The starting design was a 65-residue minibinder directed at the protein component of ribonuclease P from Actinomycetaceae.

Target sequence: MLRAENRLTRQEGFATTLRKGSKSGNNVLVVSVLPVSDDRPTRAGIIVGKRQVPRSSARNRIKRRLRPLVQSRLSPLPRGSTVVVRALGGADNVSSEELGRNLDRLLALALKKSRRPRAVEAPVNHE

Starting design: DISAEEIQQLIISVARIKGIFEDLLEDAKENGDSEEYIELLEEVIDTLGKMFIYLDKLDEVDYDD

A model of the two together, with the target as the first chain:
Amino acid sequence: MLRAENRLTRQEGFATTLRKGSKSGNNVLVVSVLPVSDDRPTRAGIIVGKRQVPRSSARNRIKRRLRPLVQSRLSPLPRGSTVVVRALGGADNVSSEELGRNLDRLLALALKKSRRPRAVEAPVNHE
Amino acid sequence: DISAEEIQQLIISVARIKGIFEDLLEDAKENGDSEEYIELLEEVIDTLGKMFIYLDKLDEVDYDD
Repeated sequence: MLRAENRLTRQEGFATTLRKGSKSGNNVLVVSVLPVSDDRPTRAGIIVGKRQVPRSSARNRIKRRLRPLVQSRLSPLPRGSTVVVRALGGADNVSSEELGRNLDRLLALALKKSRRPRAVEAPVNHE
Repeated sequence: DISAEEIQQLIISVARIKGIFEDLLEDAKENGDSEEYIELLEEVIDTLGKMFIYLDKLDEVDYDD
């Protein structure tokens, strides 16, 4: 459950975070993080693609599992940040503990991308 | 008709490409490259960011409200 002060609304924050946020993802989750300079609490939102997860009961289950996992991971983020967590088809097939580990890894990677542009050339190591 | 797997692959790929341009932008700013080049990079990055909005529409995303 996301506390009201930590929740993005469709009118505020989702589109901006999705458009401008630094992203990290796999076949379970895609995370977008937008660090902003303000004193508001960090806010988060969750989206689930209907083409990824066609059954509404499954999408609601994914959201219920993600809310507490996301809430507990907001305090390490810079104040005023916004986060959107997108669940993909693999999200319903993993335990809540594994979702949390994915979320930790992906948040860390997305934050690293948002903070530290380097003069060194980015590595291009993909399979 | 676009598949769920194709949408997923596009989301991941656009994120990767956007990251490359973001690195180029930060390098350009650090090196003091021309304002024209920096503005071009910013425009490309903004365009790539807008693509996520369209990809989410194609994926018919369900918001947690």

All structures and outcomes here come from computational prediction, and none has been tested experimentally.

The binder laid two helices against a strongly basic surface. Its acidic C-terminal stretch, Asp59 to Asp65, ran alongside target residues Ile46 to Arg51, pairing backbone to backbone and forming salt bridges with the target's Arg10, Arg59, Lys63 and Arg67.

## Gln8Met

Gln8Met, in the binder's first helix, increased predicted affinity and became the running best. The glutamine had rested against target Leu88; methionine kept that contact and also reached Asn27. A flexible, nonpolar side chain probably suited the leucine better than an amide did.

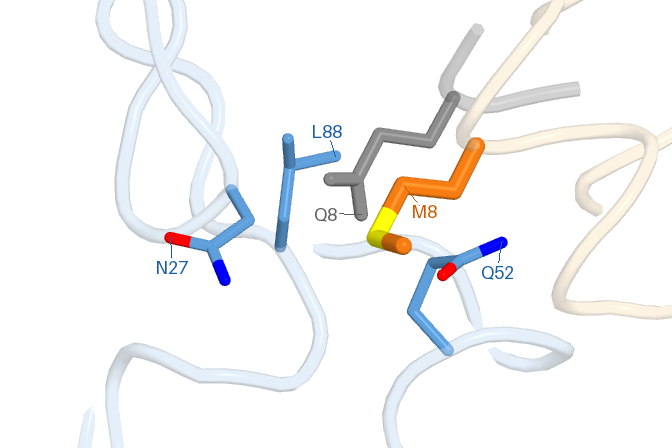
Gln8Met near target Asn27, Gln52 and Leu88, with the old side chain gray, the new one orange and target residues blue. Here and below, any dashes link polar atoms that lie close in one sampled model; some don't hold up in repeat predictions, and the text doesn't count them.

## Glu30Gln

Further along that helix, Glu30Gln left the modelled interface essentially unchanged and was not kept. Glutamate had only grazed target Arg116 and Arg118, and glutamine settled against Arg118. The charge seemed to matter little at this edge.

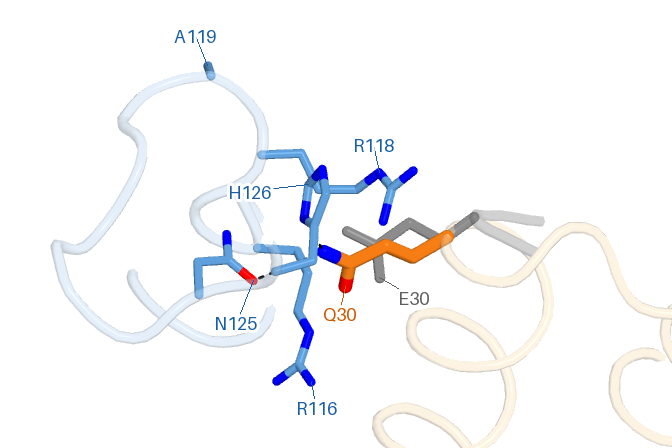
Glu30Gln with target Arg116, Arg118 and nearby C-terminal residues.

## Lys18Tyr

Lys18Tyr, also in the first helix, was predicted to stabilize the complex and was carried forward. Lysine had hydrogen-bonded to the backbone of target Gly21, but put its positive charge near Lys23. Tyrosine bonded to the Lys20 backbone and lay against Gly21 and Lys23, presumably relieving the repulsion. Binder Gly19 and Glu22 also gained hydrogen bonds, to target Lys113 and Ser22 respectively.

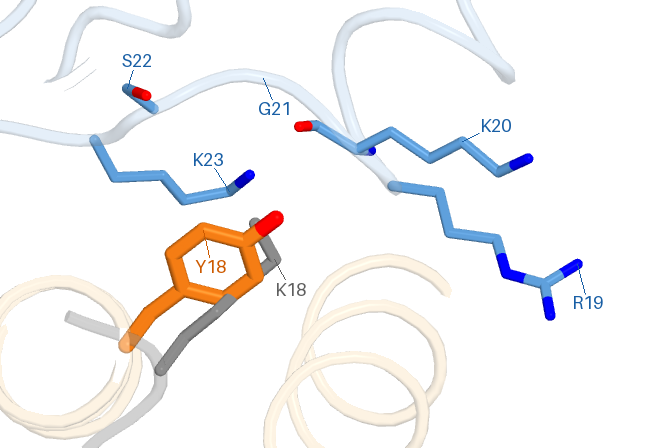
Lys18Tyr beside target residues Arg19 to Lys23.

## Asp62Phe

With Asp62Phe, in the binder's short strand, the modelled interface deteriorated. Aspartate had formed salt bridges with target Arg59 and Lys63 while its backbone paired with Val48. Phenylalanine retained only the contact with target Lys50, and binder Asp64 lost its pairing with Ile46. The charge probably helped hold the strand in place.

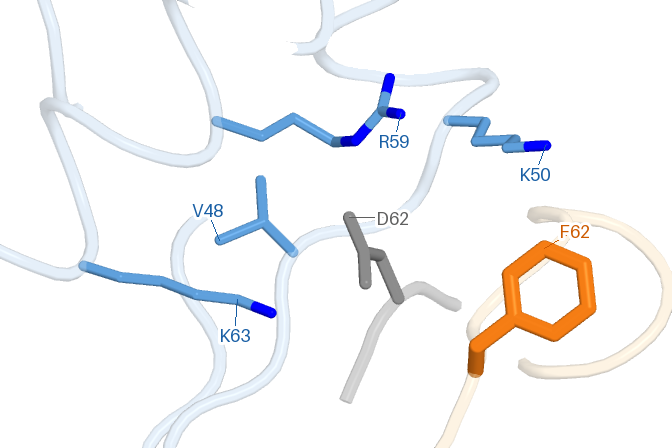
Asp62Phe among target Val48, Lys50, Arg59 and Lys63.

## Asp64Ile

The Asp64Ile mutant was a poorer predicted binder. Just past the strand, aspartate had paired with the backbone of target Ile46 and formed a salt bridge with Arg67. Isoleucine found no stable partner, and binder Asp62 lost its backbone bond to Val48, suggesting that the two aspartates supported each other.

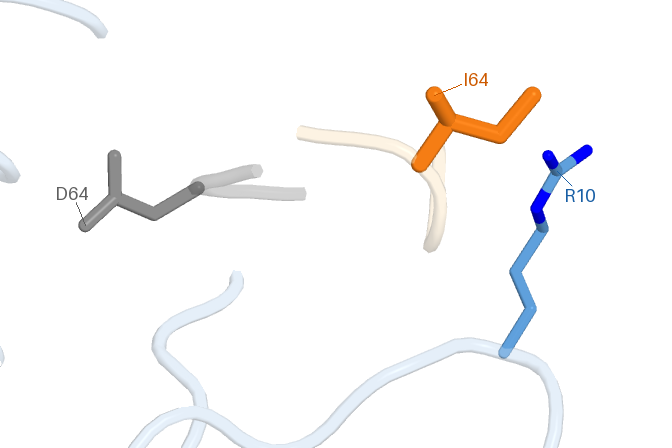
Asp64Ile with target Arg10, the earlier binder superimposed on the new pose.

## Glu22Val

Predicted affinity decreased with Glu22Val, in the first helix. Glutamate had leaned on target Ser22 and hydrogen-bonded to it. The short valine side chain, unable to make such a bond, merely brushed Arg118. A new salt bridge from binder Glu30 to target Arg116 apparently did not compensate.

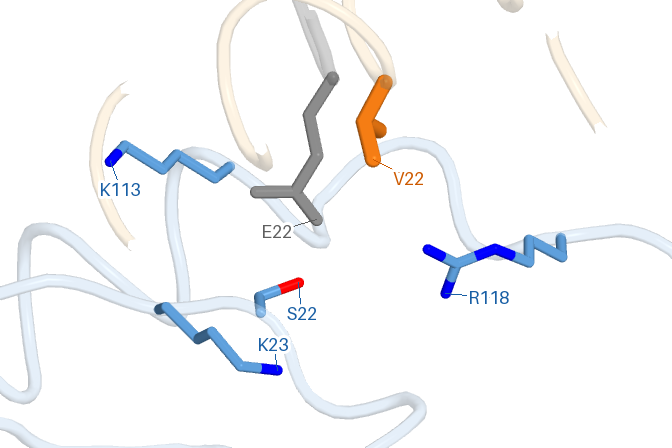
Glu22Val near target Ser22, Lys23, Lys113 and Arg118.

## Tyr63Leu

Tyr63Leu, in the strand, was predicted to bind far more weakly. Leucine still touched the same target residues, Arg10, Phe14 and Ile47, but the backbone hydrogen bond to target Lys63 disappeared. The broad aromatic ring may have filled this patch better, though the contacts alone hardly explained so large a drop.

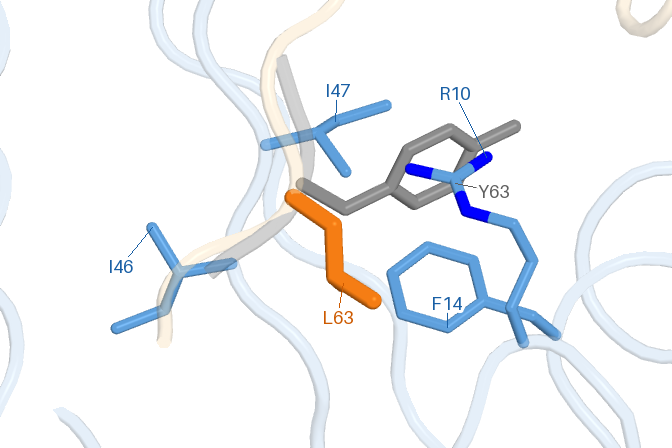
Tyr63Leu against target Arg10, Phe14, Ile46 and Ile47.

## Ile11Leu

Ile11Leu made no appreciable difference to predicted affinity, so isoleucine stayed. From the first helix, either isomer lay against target Arg86, which seemed indifferent to where the side chain branched.

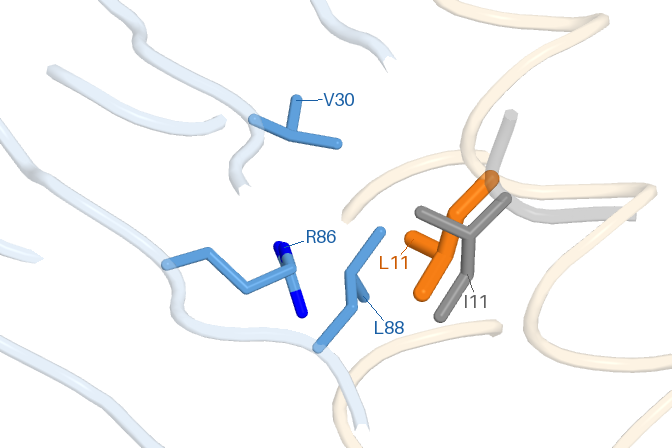
Ile11Leu near target Val30, Arg86 and Leu88.

## Leu58Met

The modelled interface held level with Leu58Met, late in the second helix, and the running best stood. Both residues only skimmed target Arg51, leaving little to gain or lose. The bond from binder Gly19 to target Lys113 vanished without evident cost.

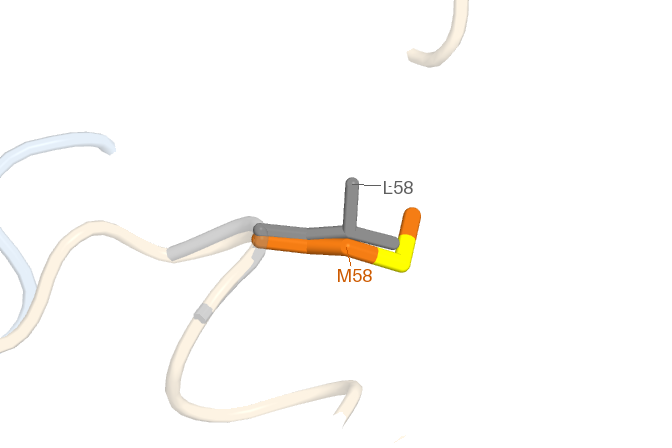
Leu58Met, with no target residue close enough to be drawn.

## Lys50Asn

Lys50Asn, in the binder's second helix, was predicted to bind about as tightly and was set aside. Lysine had lain against target Arg19 despite their shared charge, whereas asparagine scarcely reached it. Reduced repulsion and lost packing may have cancelled out.

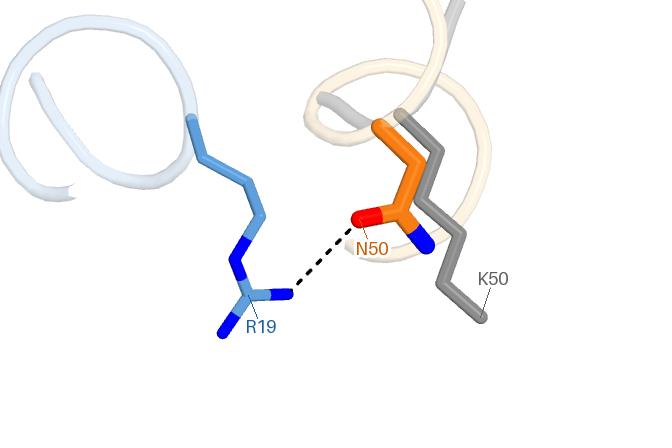
Lys50Asn opposite target Arg19.

## Ile12Phe

Ile12Phe was predicted to destabilize the complex severely. In the first helix, isoleucine had nestled against target Asn26, Asn27 and Leu88. Phenylalanine kept the asparagines but lost the leucine, its nonpolar partner. The rigid ring was probably a poor fit for this space.

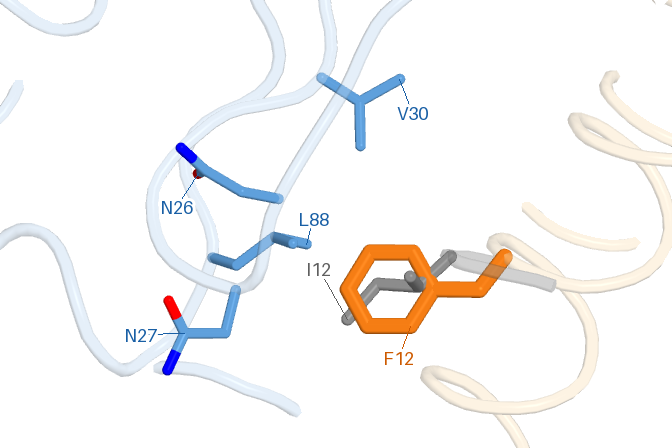
Ile12Phe among target Asn26, Asn27, Val30 and Leu88.

## Tyr18Gln

Tyr18Gln left predicted affinity about where it was, and tyrosine was retained. Glutamine gave up the hydrogen bond to the target's Lys20 backbone and made only glancing contact with Arg19, Gly21 and Lys23. The earlier gain here therefore probably owed more to removing lysine's charge than to adding a ring.

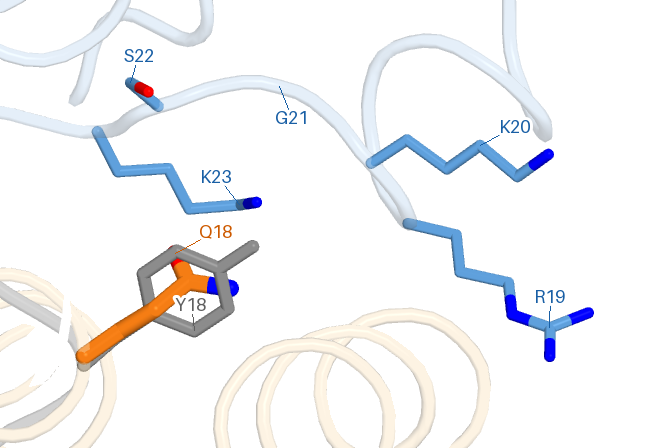
Tyr18Gln alongside target residues Arg19 to Lys23.

## Phe52Ile

The Phe52Ile mutant was a comparable predicted binder and was not adopted. From the second helix, isoleucine rested on target Lys23 as phenylalanine had, so a smaller hydrophobic residue appeared sufficient.

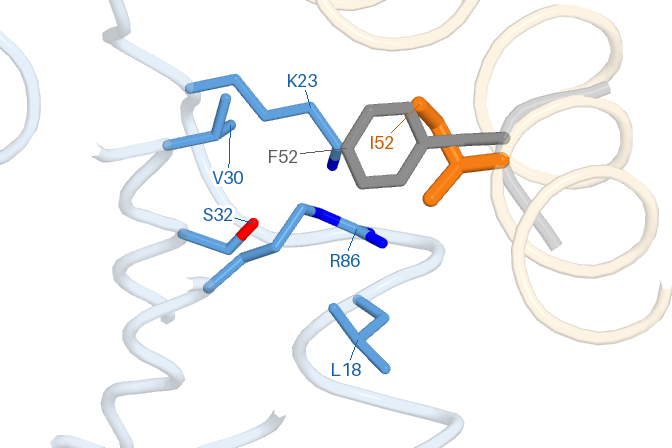
Phe52Ile near target Leu18, Lys23, Val30 and Arg86.

## Asp64Trp

Asp64Trp, in the C-terminal tail, decreased predicted affinity. Like isoleucine, tryptophan made no lasting contact, forfeiting the salt bridge to target Arg67 and the pairing with Ile46. Binder Asp62 again came away from Val48. Two very different hydrophobic shapes thus fared alike, pointing to the missing carboxylate as the likely cause.

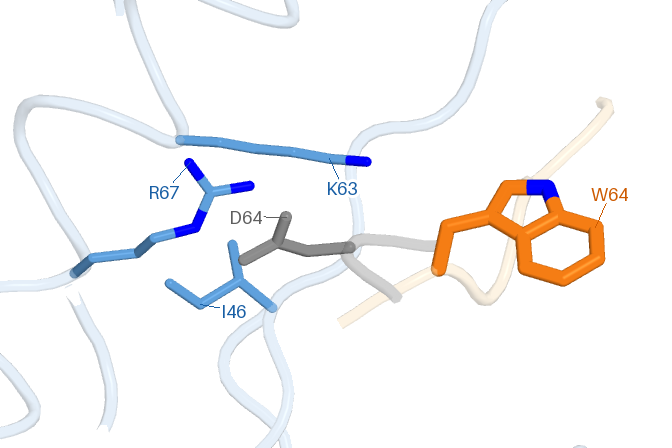
Asp64Trp with target Ile46, Lys63 and Arg67.

## Asp59Arg

Asp59Arg, at the end of the second helix, gave a far poorer predicted binder. Aspartate had tucked against target Gly49, hydrogen-bonded to Gln52 and paired with the backbones of Lys50 and Arg51. The mutant could not be placed reliably, so its contacts were unknown. A long, positive side chain plausibly conflicted with this basic loop.

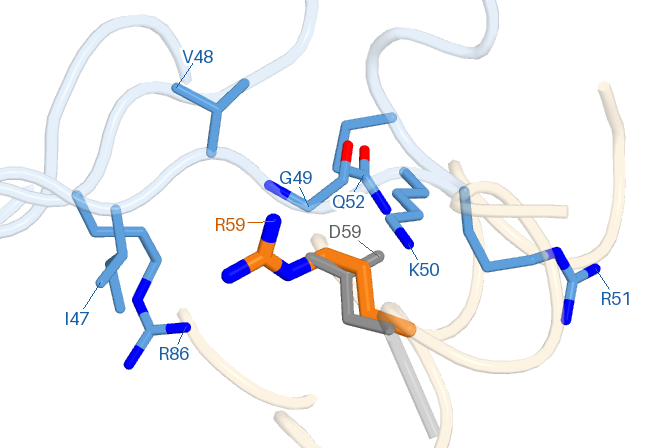
Asp59Arg near target residues Ile47 to Gln52 and Arg86, the mutant superimposed on the earlier pose.

## Asp56Ser

The modelled interface improved with Asp56Ser, in the second helix, and this mutant became the running best. Aspartate's salt bridge with target Arg86 gave way to a hydrogen bond from serine, and binder Asp62 gained packing against target Lys63. The contacts did not clearly explain the gain, although a small, neutral residue may have been easier to bury.

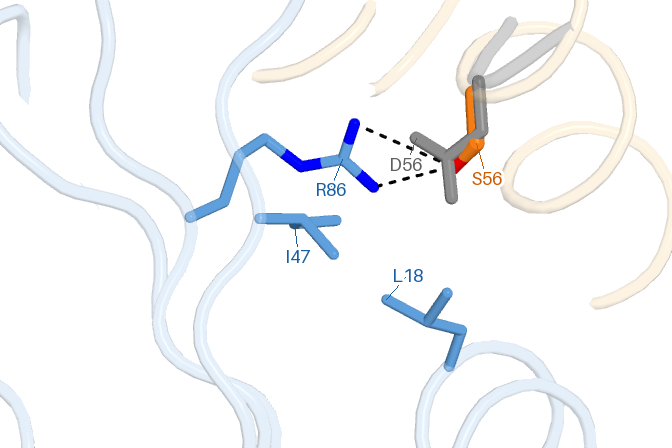
Asp56Ser near target Leu18, Ile47 and Arg86.

## What the target wants

The best design overall carried Gln8Met + Lys18Tyr + Asp56Ser. It had a confidently modelled interface and was predicted to bind far more tightly than the starting design.

Final design: DISAEEIMQLIISVARIYGIFEDLLEDAKENGDSEEYIELLEEVIDTLGKMFIYLSKLDEVDYDD

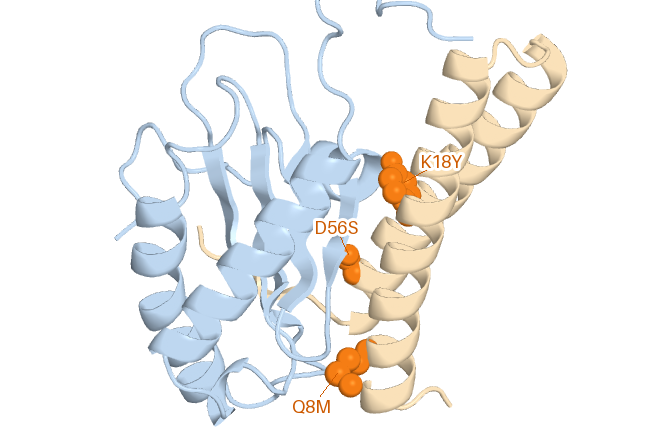
The final complex, with the target pale blue, the binder pale orange and the side chains that differ from the start as orange spheres.

The predictions favor a binder that pairs its backbone with the target's Ile46 to Arg51 stretch, with aspartates at binder positions 59, 62 and 64 and tyrosine at 63 against target Phe14 and Ile47. On the helices, they favor methionine at 8 and isoleucine at 12 against target Leu88, an uncharged residue at 18, a hydrogen-bonding glutamate at 22, and serine at 56 facing target Arg86. Positions 11, 30, 50, 52 and 58 tolerated the one replacement tried at each.

They argue against positive charge at 18 or 59, hydrophobic residues in place of the acids at 22, 62 and 64, a bulky ring at 12, and leucine at 63. Basic as this target is, negative charge was favored only in particular places, and a salt bridge was not always the best predicted option.